User: How does a binder cover a site where greasy side chains lie among acidic ones? The target is a DUF1902 domain-containing protein from Betaproteobacteria, and the binder is an 84-residue helical minibinder.

Target sequence: MYRIGYPFWKQAAKLGVPLKLRIDVIRDDEASVFVATSDDLPGLVCEAPTMDDLVKEVNLAIGELLTLHLHARPQSRTVTDLRICAA

Starting binder: SERFRKRIRKWLKVMIRQMEKYLERLKESGDEESAEILEYFYNELKKFLEEVKRGLVDAKRLSEEMRFLMRNVRRFLVSIELSQ

Predicted structure:
């Protein structure tokens, strides 16, 4: 697997190499949501009221953002390192 | 919370920069209709960013508006990218 943000990661993705990225998740009690962000993919910000919904939003957002970076629909699988951040 | 607001401000800045890049591409290609629509969203996001910076948006509104904006802006940009 090849980490998003490593040199030539876009070329690796176009060759079908599975991609890896880190997702940080926090809980915001004021809005009653979980918030996911990634330093590897700076445009990724997702929120949802449950972790189940958050995972769906994250997967959707990854596909959309990769399309923008690759200028084509992604062919590679992505593996996420989910990190739960204490408040 | 301030962490949530800070993350949203960061996301808005990133999306605004991306919209500027796509707006330039659309103007160069002569797609004036898409450029007009994108400029509308661009101005709305800039206005929302200023409201968030000023603390004018409570946490519930921030969550609801961001959910709507995150989905619609990304989808529109994807549609532009795939139409080229």
């Amino acid at each position: 697997m090849y980490r998003i943000g490593y040199p030539f990661w876009k070329q690796a993705a176009k060759l079908g190499v599975p991609l890896k990225l880190r997702i940080d998740v926090i809980r915001d009690d004021e809005a009653s949501v979980f918030v996911a962000t990634s330093d590897d993919l700076p445009g990724l910000v997702c929120e949802a009221p449950t972790m189940d919904d958050l995972v769906k939003e994250v997967n959707l957002a990854i596909g959309e953002l990769l399309t923008l970076h690759l200028h084509a629909r992604p062919q590679s699988r992505t593996v996420t390192d989910l990190r739960i951040c204490a408040a | 919370s301030e962490r949530f607001r800070k993350r949203i401000r960061k996301w808005l800045k990133v999306m605004i920069r991306q919209m500027e890049k796509y707006l330039e591409r659309l103007k160069e290609s002569g797609d004036e209709e898409s450029a007009e629509i994108l400029e509308y969203f661009y101005n709305e996001l800039k206005k929302f960013l200023e409201e968030v910076k000023r603390g004018l948006v409570d946490a519930k509104r921030l969550s609801e508006e961001m959910r709507f904006l995150m989905r619609n802006v990304r989808r529109f940009l994807v549609s532009i990218e795939l139409s080229q």

Advisor: It has to bury nonpolar surface across strands, loops and a helix without stranding the polar groups in between. The starting design approaches with its first and third helices. All structures and binding changes here are computed, and none has been checked by measurement.

User: With the starting design as the incumbent, what happens with leucine in place of the binder's Ala59 and lysine in place of its Arg71?

Advisor: Predicted binding is weaker. In the incumbent, Ala59 rests against the target's loop residues Glu30 and Ala31, and Arg71 forms a salt bridge with target Glu57. The variant has no reliable bound structure, and this pair alone cannot show which mutation is responsible.

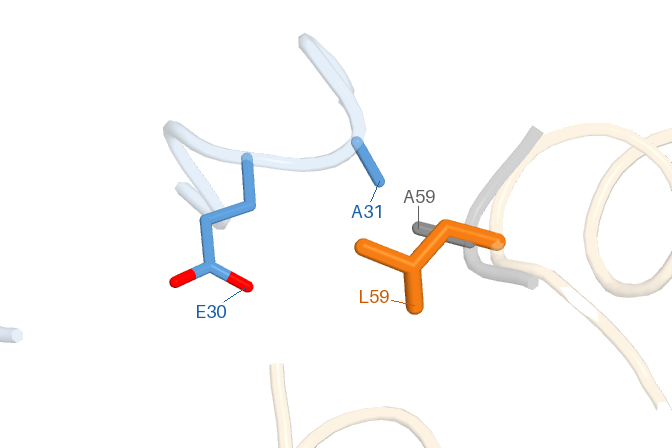
Leucine in place of Ala59 near target Glu30 and Ala31, with the old side chain gray, the new one orange and target residues blue. The close-ups each come from a single predicted structure, whose polar contacts are dashed; only those that persist from model to model count as bonds in the text.

User: What about histidine in place of Tyr22?

Advisor: That is predicted to weaken binding. Tyr22, on the first helix, only grazes target Leu68, and the histidine variant cannot be placed with confidence. So faint a contact hardly explains the loss, though the larger, less polar ring may also support the binder's fold.

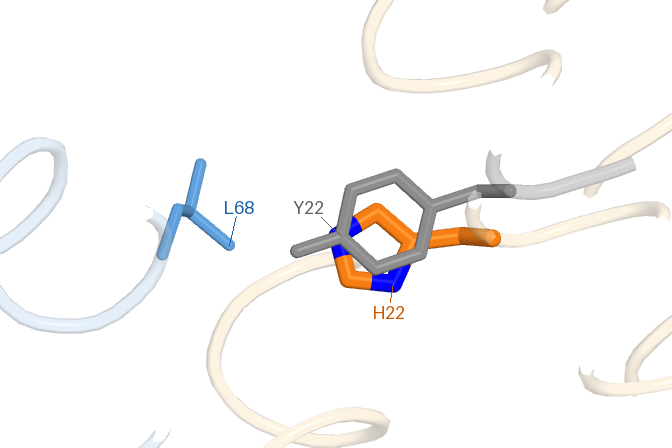
Histidine in place of Tyr22, with target Leu68.

User: And tyrosine in place of Arg3?

Advisor: Predicted binding is essentially unchanged, so the incumbent stays. Arg3 lies against target Ile26 and hydrogen-bonds to the backbone of target Ala86. Tyrosine keeps the Ile26 contact and bonds to target Thr37 instead. Elsewhere, binder Arg7 pairs with target Asp39 and binder Val14 meets target Pro42, while binder Ala59 leaves target Ala31. The exchanges seem to cancel.

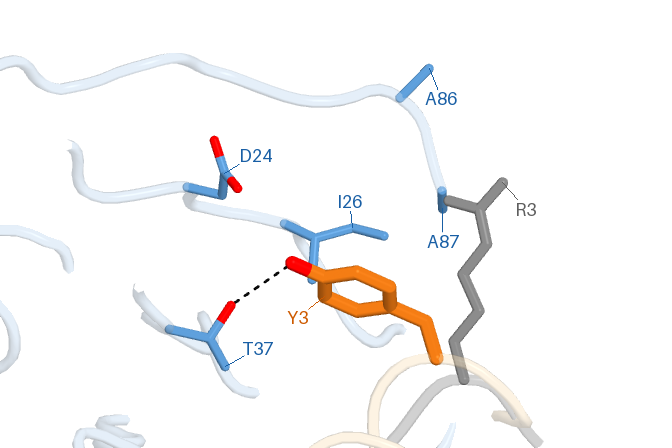
Tyrosine in place of Arg3, with target Ile26, Thr37 and Ala86.

User: How does aspartate in place of Val78 fare?

Advisor: The modelled interaction gets much weaker. Val78, on the third helix, nestles among Glu64, Thr67 and Leu68 of the target's helix. No dependable complex emerges with aspartate, but the likely trouble is a negative charge pressed against a leucine and beside another carboxylate.

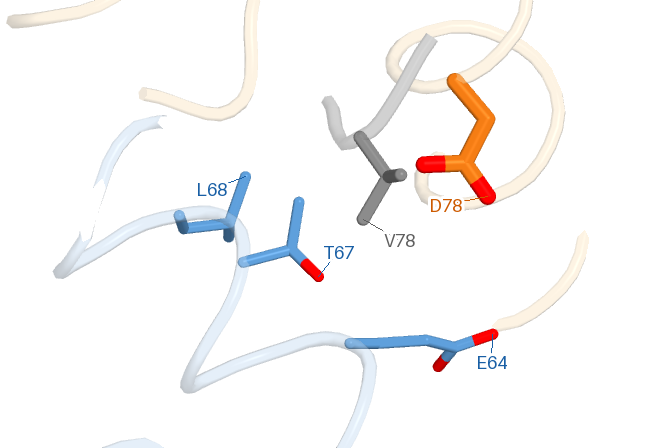
Aspartate in place of Val78, overlaid on the incumbent's pose, with target Glu64, Thr67 and Leu68.

User: What does methionine in place of Arg71 do?

Advisor: It is predicted to weaken binding. Methionine is long and flexible but uncharged, so it cannot reproduce the salt bridge to target Glu57. That may be the cause, although the variant's bound arrangement is uncertain.

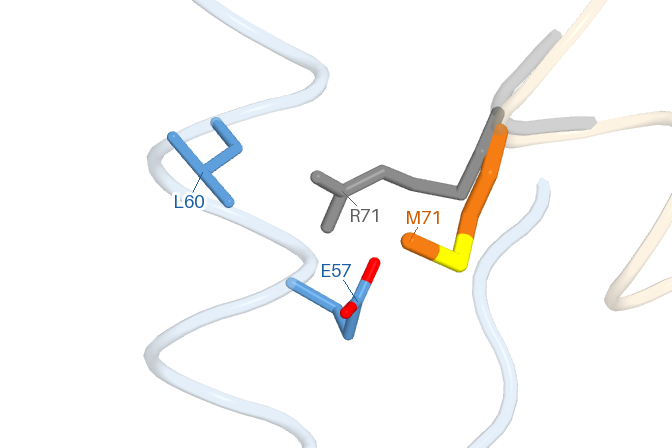
Methionine in place of Arg71, with target Glu57 and Leu60.

User: And lysine in place of Arg71 on its own?

Advisor: Predicted binding holds about level, and the incumbent keeps its arginine. Lysine preserves the salt bridge to target Glu57, which suggests that positive charge matters here more than the exact side chain. It also points to leucine at binder position 59 as the probable liability in the earlier pair.

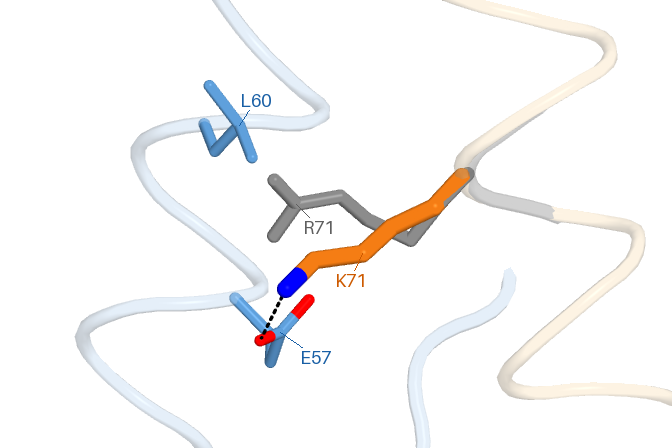
Lysine in place of Arg71, with target Glu57 and Leu60.

User: What about lysine in place of Arg7, together with lysine in place of the binder's Glu64?

Advisor: Predicted binding is stronger, and this variant becomes the incumbent. Arg7 touches and hydrogen-bonds to Thr37 on a target strand. Lys7 does both and also lies along target Ile26. Binder position 64 has no consistent partner before or after, though reversing its charge could suit an acidic target. Neither mutation can take the credit alone.

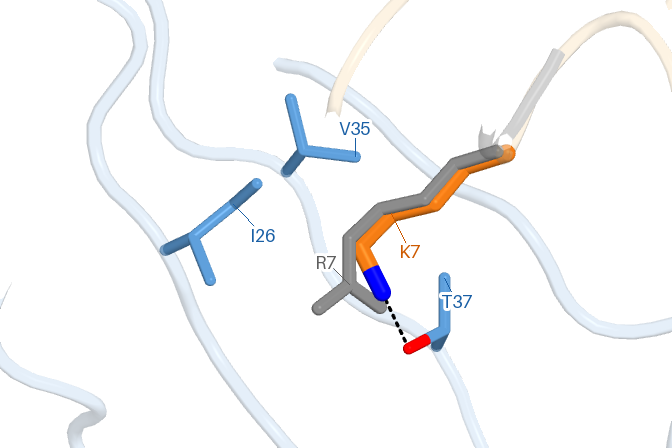
Lysine in place of Arg7, with target Ile26, Val35 and Thr37.

User: Suppose we take leucine in place of Val14, lysine in place of Ala59, aspartate in place of Arg67 and tyrosine in place of Arg74?

Advisor: The modelled interaction gets far weaker, with no trustworthy binding geometry. In the incumbent, Arg67 pairs with target Glu47, while Arg74 lies across target Ala61 and Leu65 and pairs with target Glu64. The variant removes these cations and puts an acid where it would face Glu47, a plausible source of repulsion. It also adds bulk at binder position 14, near target Pro42 and Gly43, and at position 59, so the blame cannot be divided.

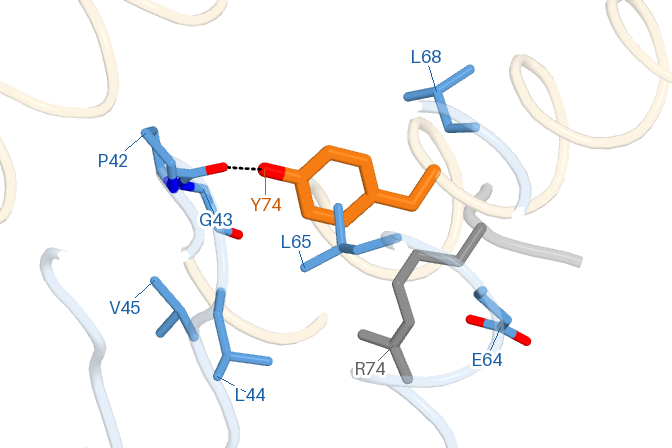
Tyrosine in place of Arg74, with target residues including Val45, Glu64, Leu65 and Leu68.

User: How about methionine in place of Glu51, alanine in place of Lys60, lysine in place of Ser63 and phenylalanine in place of Glu81?

Advisor: Together they are predicted to weaken binding greatly. The incumbent's Ser63 hydrogen-bonds to target Glu47, and its Glu81 to target His71. Lysine might crowd the serine's spot, and phenylalanine cannot replace the glutamate's bond. Binder Lys60 only skims the target and Glu51 has no regular contact. Without a reliable complex, these explanations remain guesses.

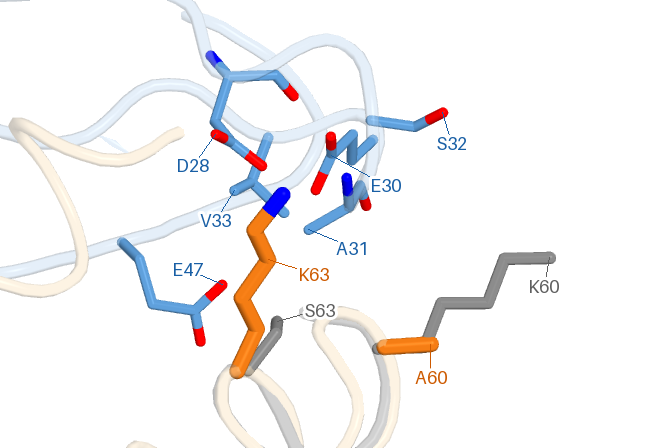
Lysine in place of Ser63 and alanine in place of Lys60, overlaid on the incumbent's pose, with target Glu30, Ala31, Val33 and Glu47.

User: What follows from arginine in place of Lys7 and leucine in place of Tyr22?

Advisor: Predicted binding is weaker, and the variant's position on the target is unclear. Restoring arginine may forfeit the lysine's contact with target Ile26, while leucine removes the ring near target Leu68. Both variants lacking binder Tyr22 lose ground, but here its role is not isolated.

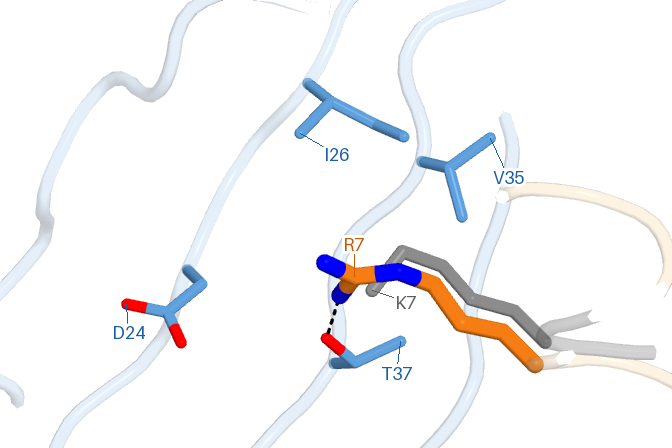
Arginine in place of Lys7, with target Asp24, Ile26, Val35 and Thr37.

User: And tyrosine in place of Lys7, glutamine in place of Arg71, histidine in place of Arg74 and lysine in place of Arg75?

Advisor: The modelled interaction gets much weaker. Glutamine and a mostly neutral histidine are poor substitutes for the arginines that pair with target Glu57 and Glu64. Tyrosine also replaces the lysine beside target Ile26 and Thr37, whereas the mutation at binder position 75, on the fringe of target Glu64, keeps its charge. Lost salt bridges are a reasonable suspect, but no credible complex is available to check.

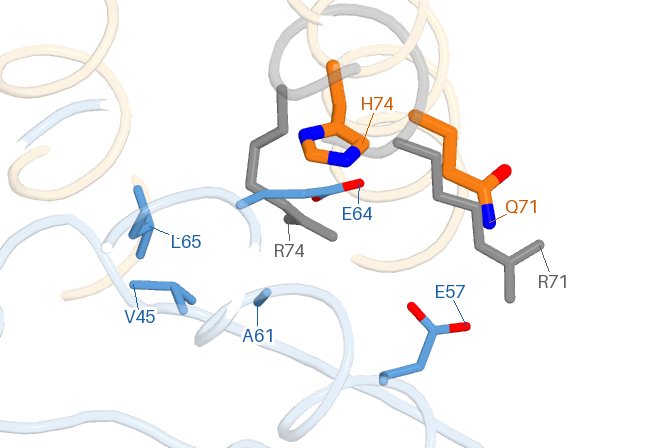
Histidine in place of Arg74 and glutamine in place of Arg71, overlaid on the incumbent's pose, with target Glu57, Ala61, Glu64 and Leu65.

User: What does glutamine in place of Trp11 do?

Advisor: It is predicted to strengthen binding, and this variant is the new incumbent. Trp11 covers target Gly43 and Val45 and hydrogen-bonds to the Gly43 backbone. Glutamine keeps those contacts and adds bonds to the backbone of target Ser38 and Leu44. Its amide can both donate and accept hydrogen bonds, which probably suits this loop better than an indole does.

The neighbours adjust too. Binder Lys7 gains a salt bridge to target Asp24, and binder Phe4 trades target Ala31 for Ile26, while binder Ser1 and Arg3 lose contacts.

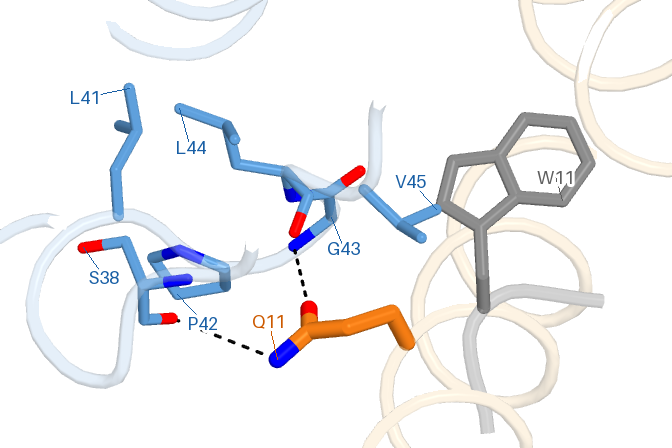
Glutamine in place of Trp11, with the target loop around Ser38, Gly43, Leu44 and Val45.

User: What about phenylalanine in place of Leu62 and glutamine in place of Phe68?

Advisor: Predicted binding is stronger, so both mutations carry forward. Neither third-helix position makes lasting contact with the target, before or after. However, binder Ile8 now reaches target Val35 and Val45, and binder Ala59 meets target Ala31. The helices may settle differently, but direct contacts do not explain the gain.

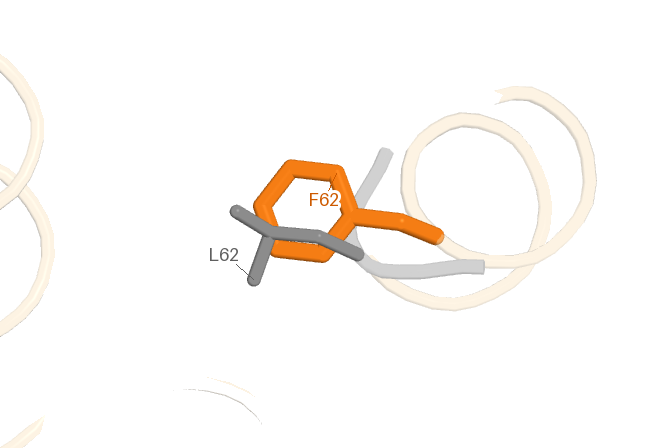
Phenylalanine in place of Leu62, with no target residue near enough to be drawn.

User: And tryptophan in place of Phe4, alanine in place of Val14, isoleucine in place of Gln18 and glycine in place of Lys60?

Advisor: The modelled interaction gets stronger, making this variant the incumbent. Phe4 lies over target Ile26, Val35 and Thr37. Tryptophan keeps these and extends to target Asp24, Val25 and Cys85, so its broad ring seems well matched to the strand surface.

Binder Ala14 retains target Pro42 but gives up Gly43. Binder Ile18 brushes target Pro42, Leu68 and His69, and binder Gly60 stays marginally in touch with target Ala31. Tryptophan makes the most visible difference, but its contribution is not isolated.

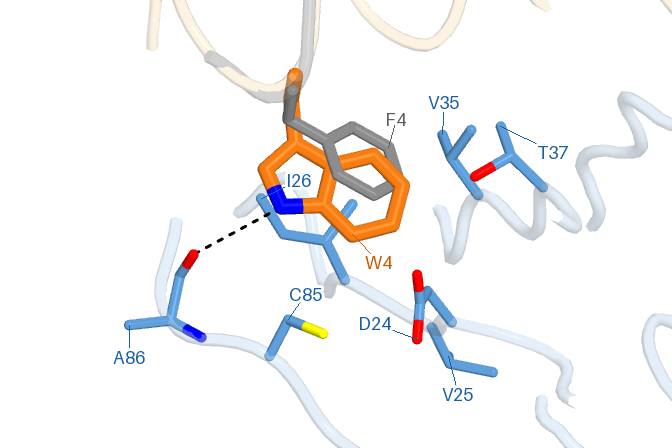
Tryptophan in place of Phe4, with target Asp24, Val25, Ile26, Val35, Thr37 and Cys85.

User: How does glutamate in place of Arg3 fare?

Advisor: Predicted binding is about the same, and the incumbent stands. Arg3 no longer engages the target consistently, and neither does glutamate, which is presumably why even a charge reversal is tolerated.

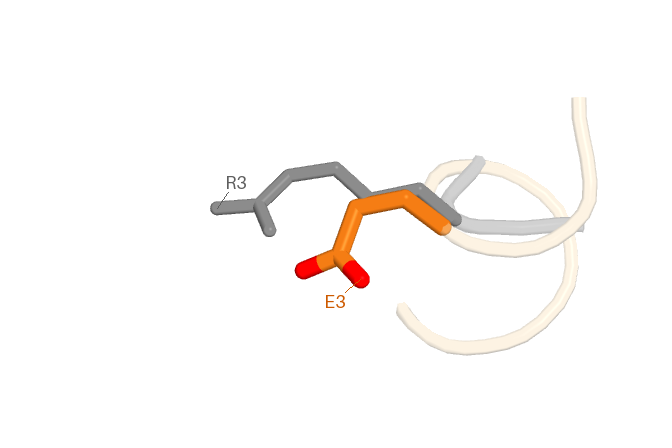
Glutamate in place of Arg3, with no target residue within drawing range.

User: What about lysine in place of Arg74?

Advisor: That is predicted to weaken binding. Lysine still lies against target Ala61, Glu64 and Leu65, but the salt bridge to Glu64 disappears. Binder Arg67 also loses its bridge to target Glu47, and binder Ser63 leaves that residue, although binder Ile18 gains contact with target His69. Unlike position 71, this one seems to need arginine's reach and broad guanidinium group.

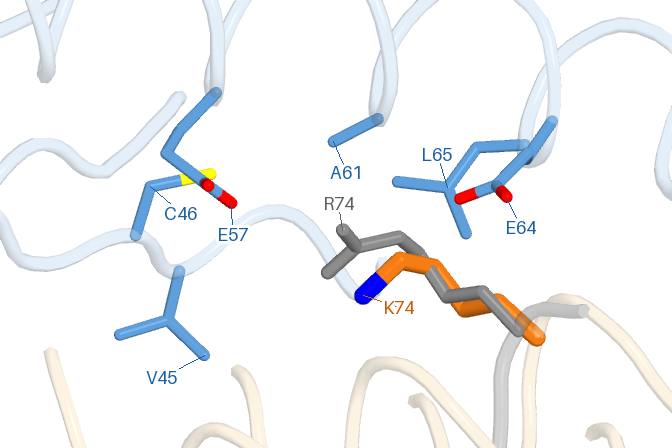
Lysine in place of Arg74, with target Ala61, Glu64 and Leu65.

User: And glutamate in place of Ser1 with phenylalanine in place of Ala59?

Advisor: Predicted binding is weaker. Glu1 loses the serine's faint touch on target Ala87. Phe59 abandons target Glu30 and Ala31 for Asp28, Val33 and Val35. Meanwhile binder Trp4 loses target Val35 and binder Met66 loses target Glu47, though binder Lys10 pairs with target Asp39. The new ring may compete with the tryptophan. Every enlargement of Ala59 accompanies a loss, but always alongside other mutations.

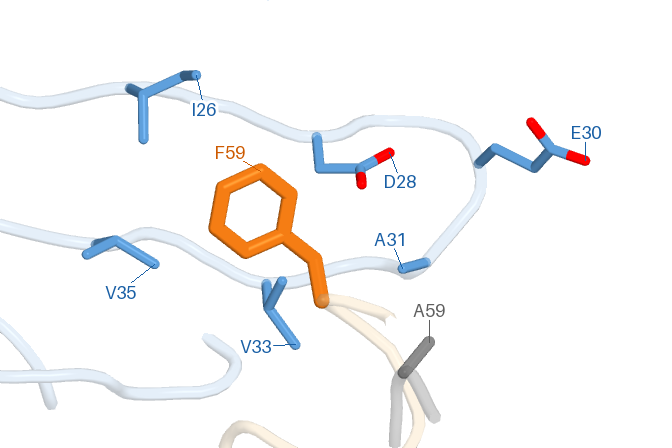
Phenylalanine in place of Ala59, with target Asp28, Glu30, Ala31, Val33 and Val35.

User: What happens with glutamine in place of Ala14, asparagine in place of Ser63, valine in place of Met70 and histidine in place of Glu81?

Advisor: The modelled interaction gets far weaker. Each position keeps its target neighbours: Gln14 has Pro42, Asn63 has Val33 and Glu47, Val70 has Val45, and His81 has His71, now bonding to its backbone. Elsewhere binder Ile18 gains target His69, but binder Trp4 loses target Val35 and binder Leu82 loses target Thr67 and Arg73. Both ends of the interface appear to loosen, though the contacts do not reveal which mutation causes so large a drop.

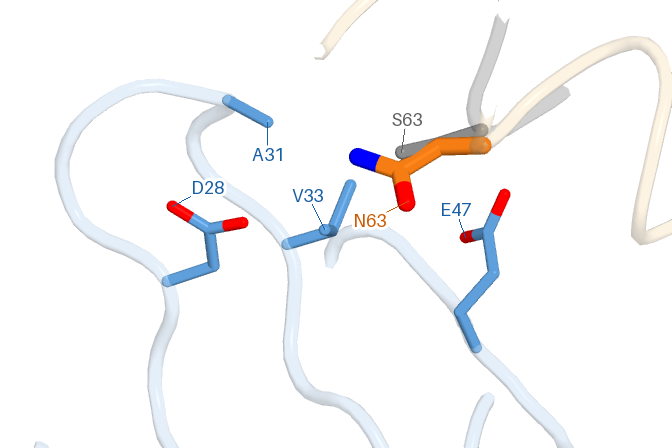
Asparagine in place of Ser63, with target Asp28, Ala31, Val33 and Glu47.

User: Which design is best overall?

Advisor: It is the incumbent carrying Trp4, Lys7, Gln11, Ala14, Ile18, Gly60, Phe62, Lys64 and Gln68. Its predicted binding is far stronger than the starting design's, and its interface is modelled with confidence.

Final binder: SERWRKKIRKQLKAMIRIMEKYLERLKESGDEESAEILEYFYNELKKFLEEVKRGLVDAGRFSKEMRQLMRNVRRFLVSIELSQ

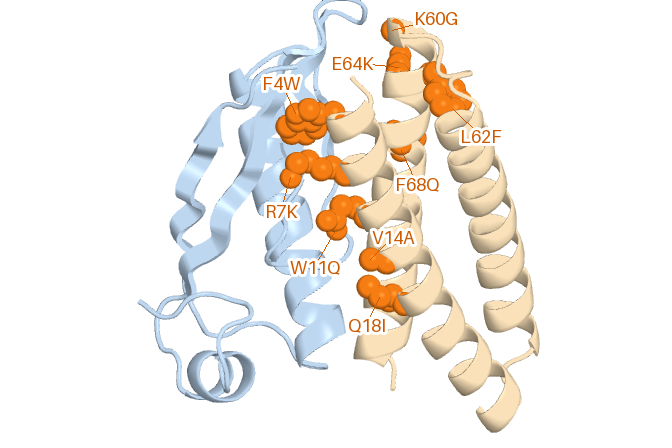
The whole final complex, with the target pale blue, the binder pale orange and side chains that differ from the start as orange spheres.

User: So what does this target want from a binder?

Advisor: On the first helix, the predictions favor a broad aromatic at position 4 over the target's strands, lysine at 7 between target Asp24 and Asp39, and glutamine at 11 to bond with the target's loop backbone. Tyr22 is worth keeping, while position 3 is permissive.

On the third helix, they favor cations facing the target's glutamates: Arg67 for Glu47, arginine or lysine at 71 for Glu57, and specifically Arg74 for Glu64. The best design also lays Met66 and Met70 over target Val45, sets Leu77, Val78 and Leu82 against the target helix around Thr67 and Leu68, and bonds Glu81 to target His71.

They argue against an acid at binder position 78 and against neutralizing the salt-bridging cations. More tentatively, since the evidence comes from combined mutations, they discourage anything larger than alanine at 59 or serine at 63.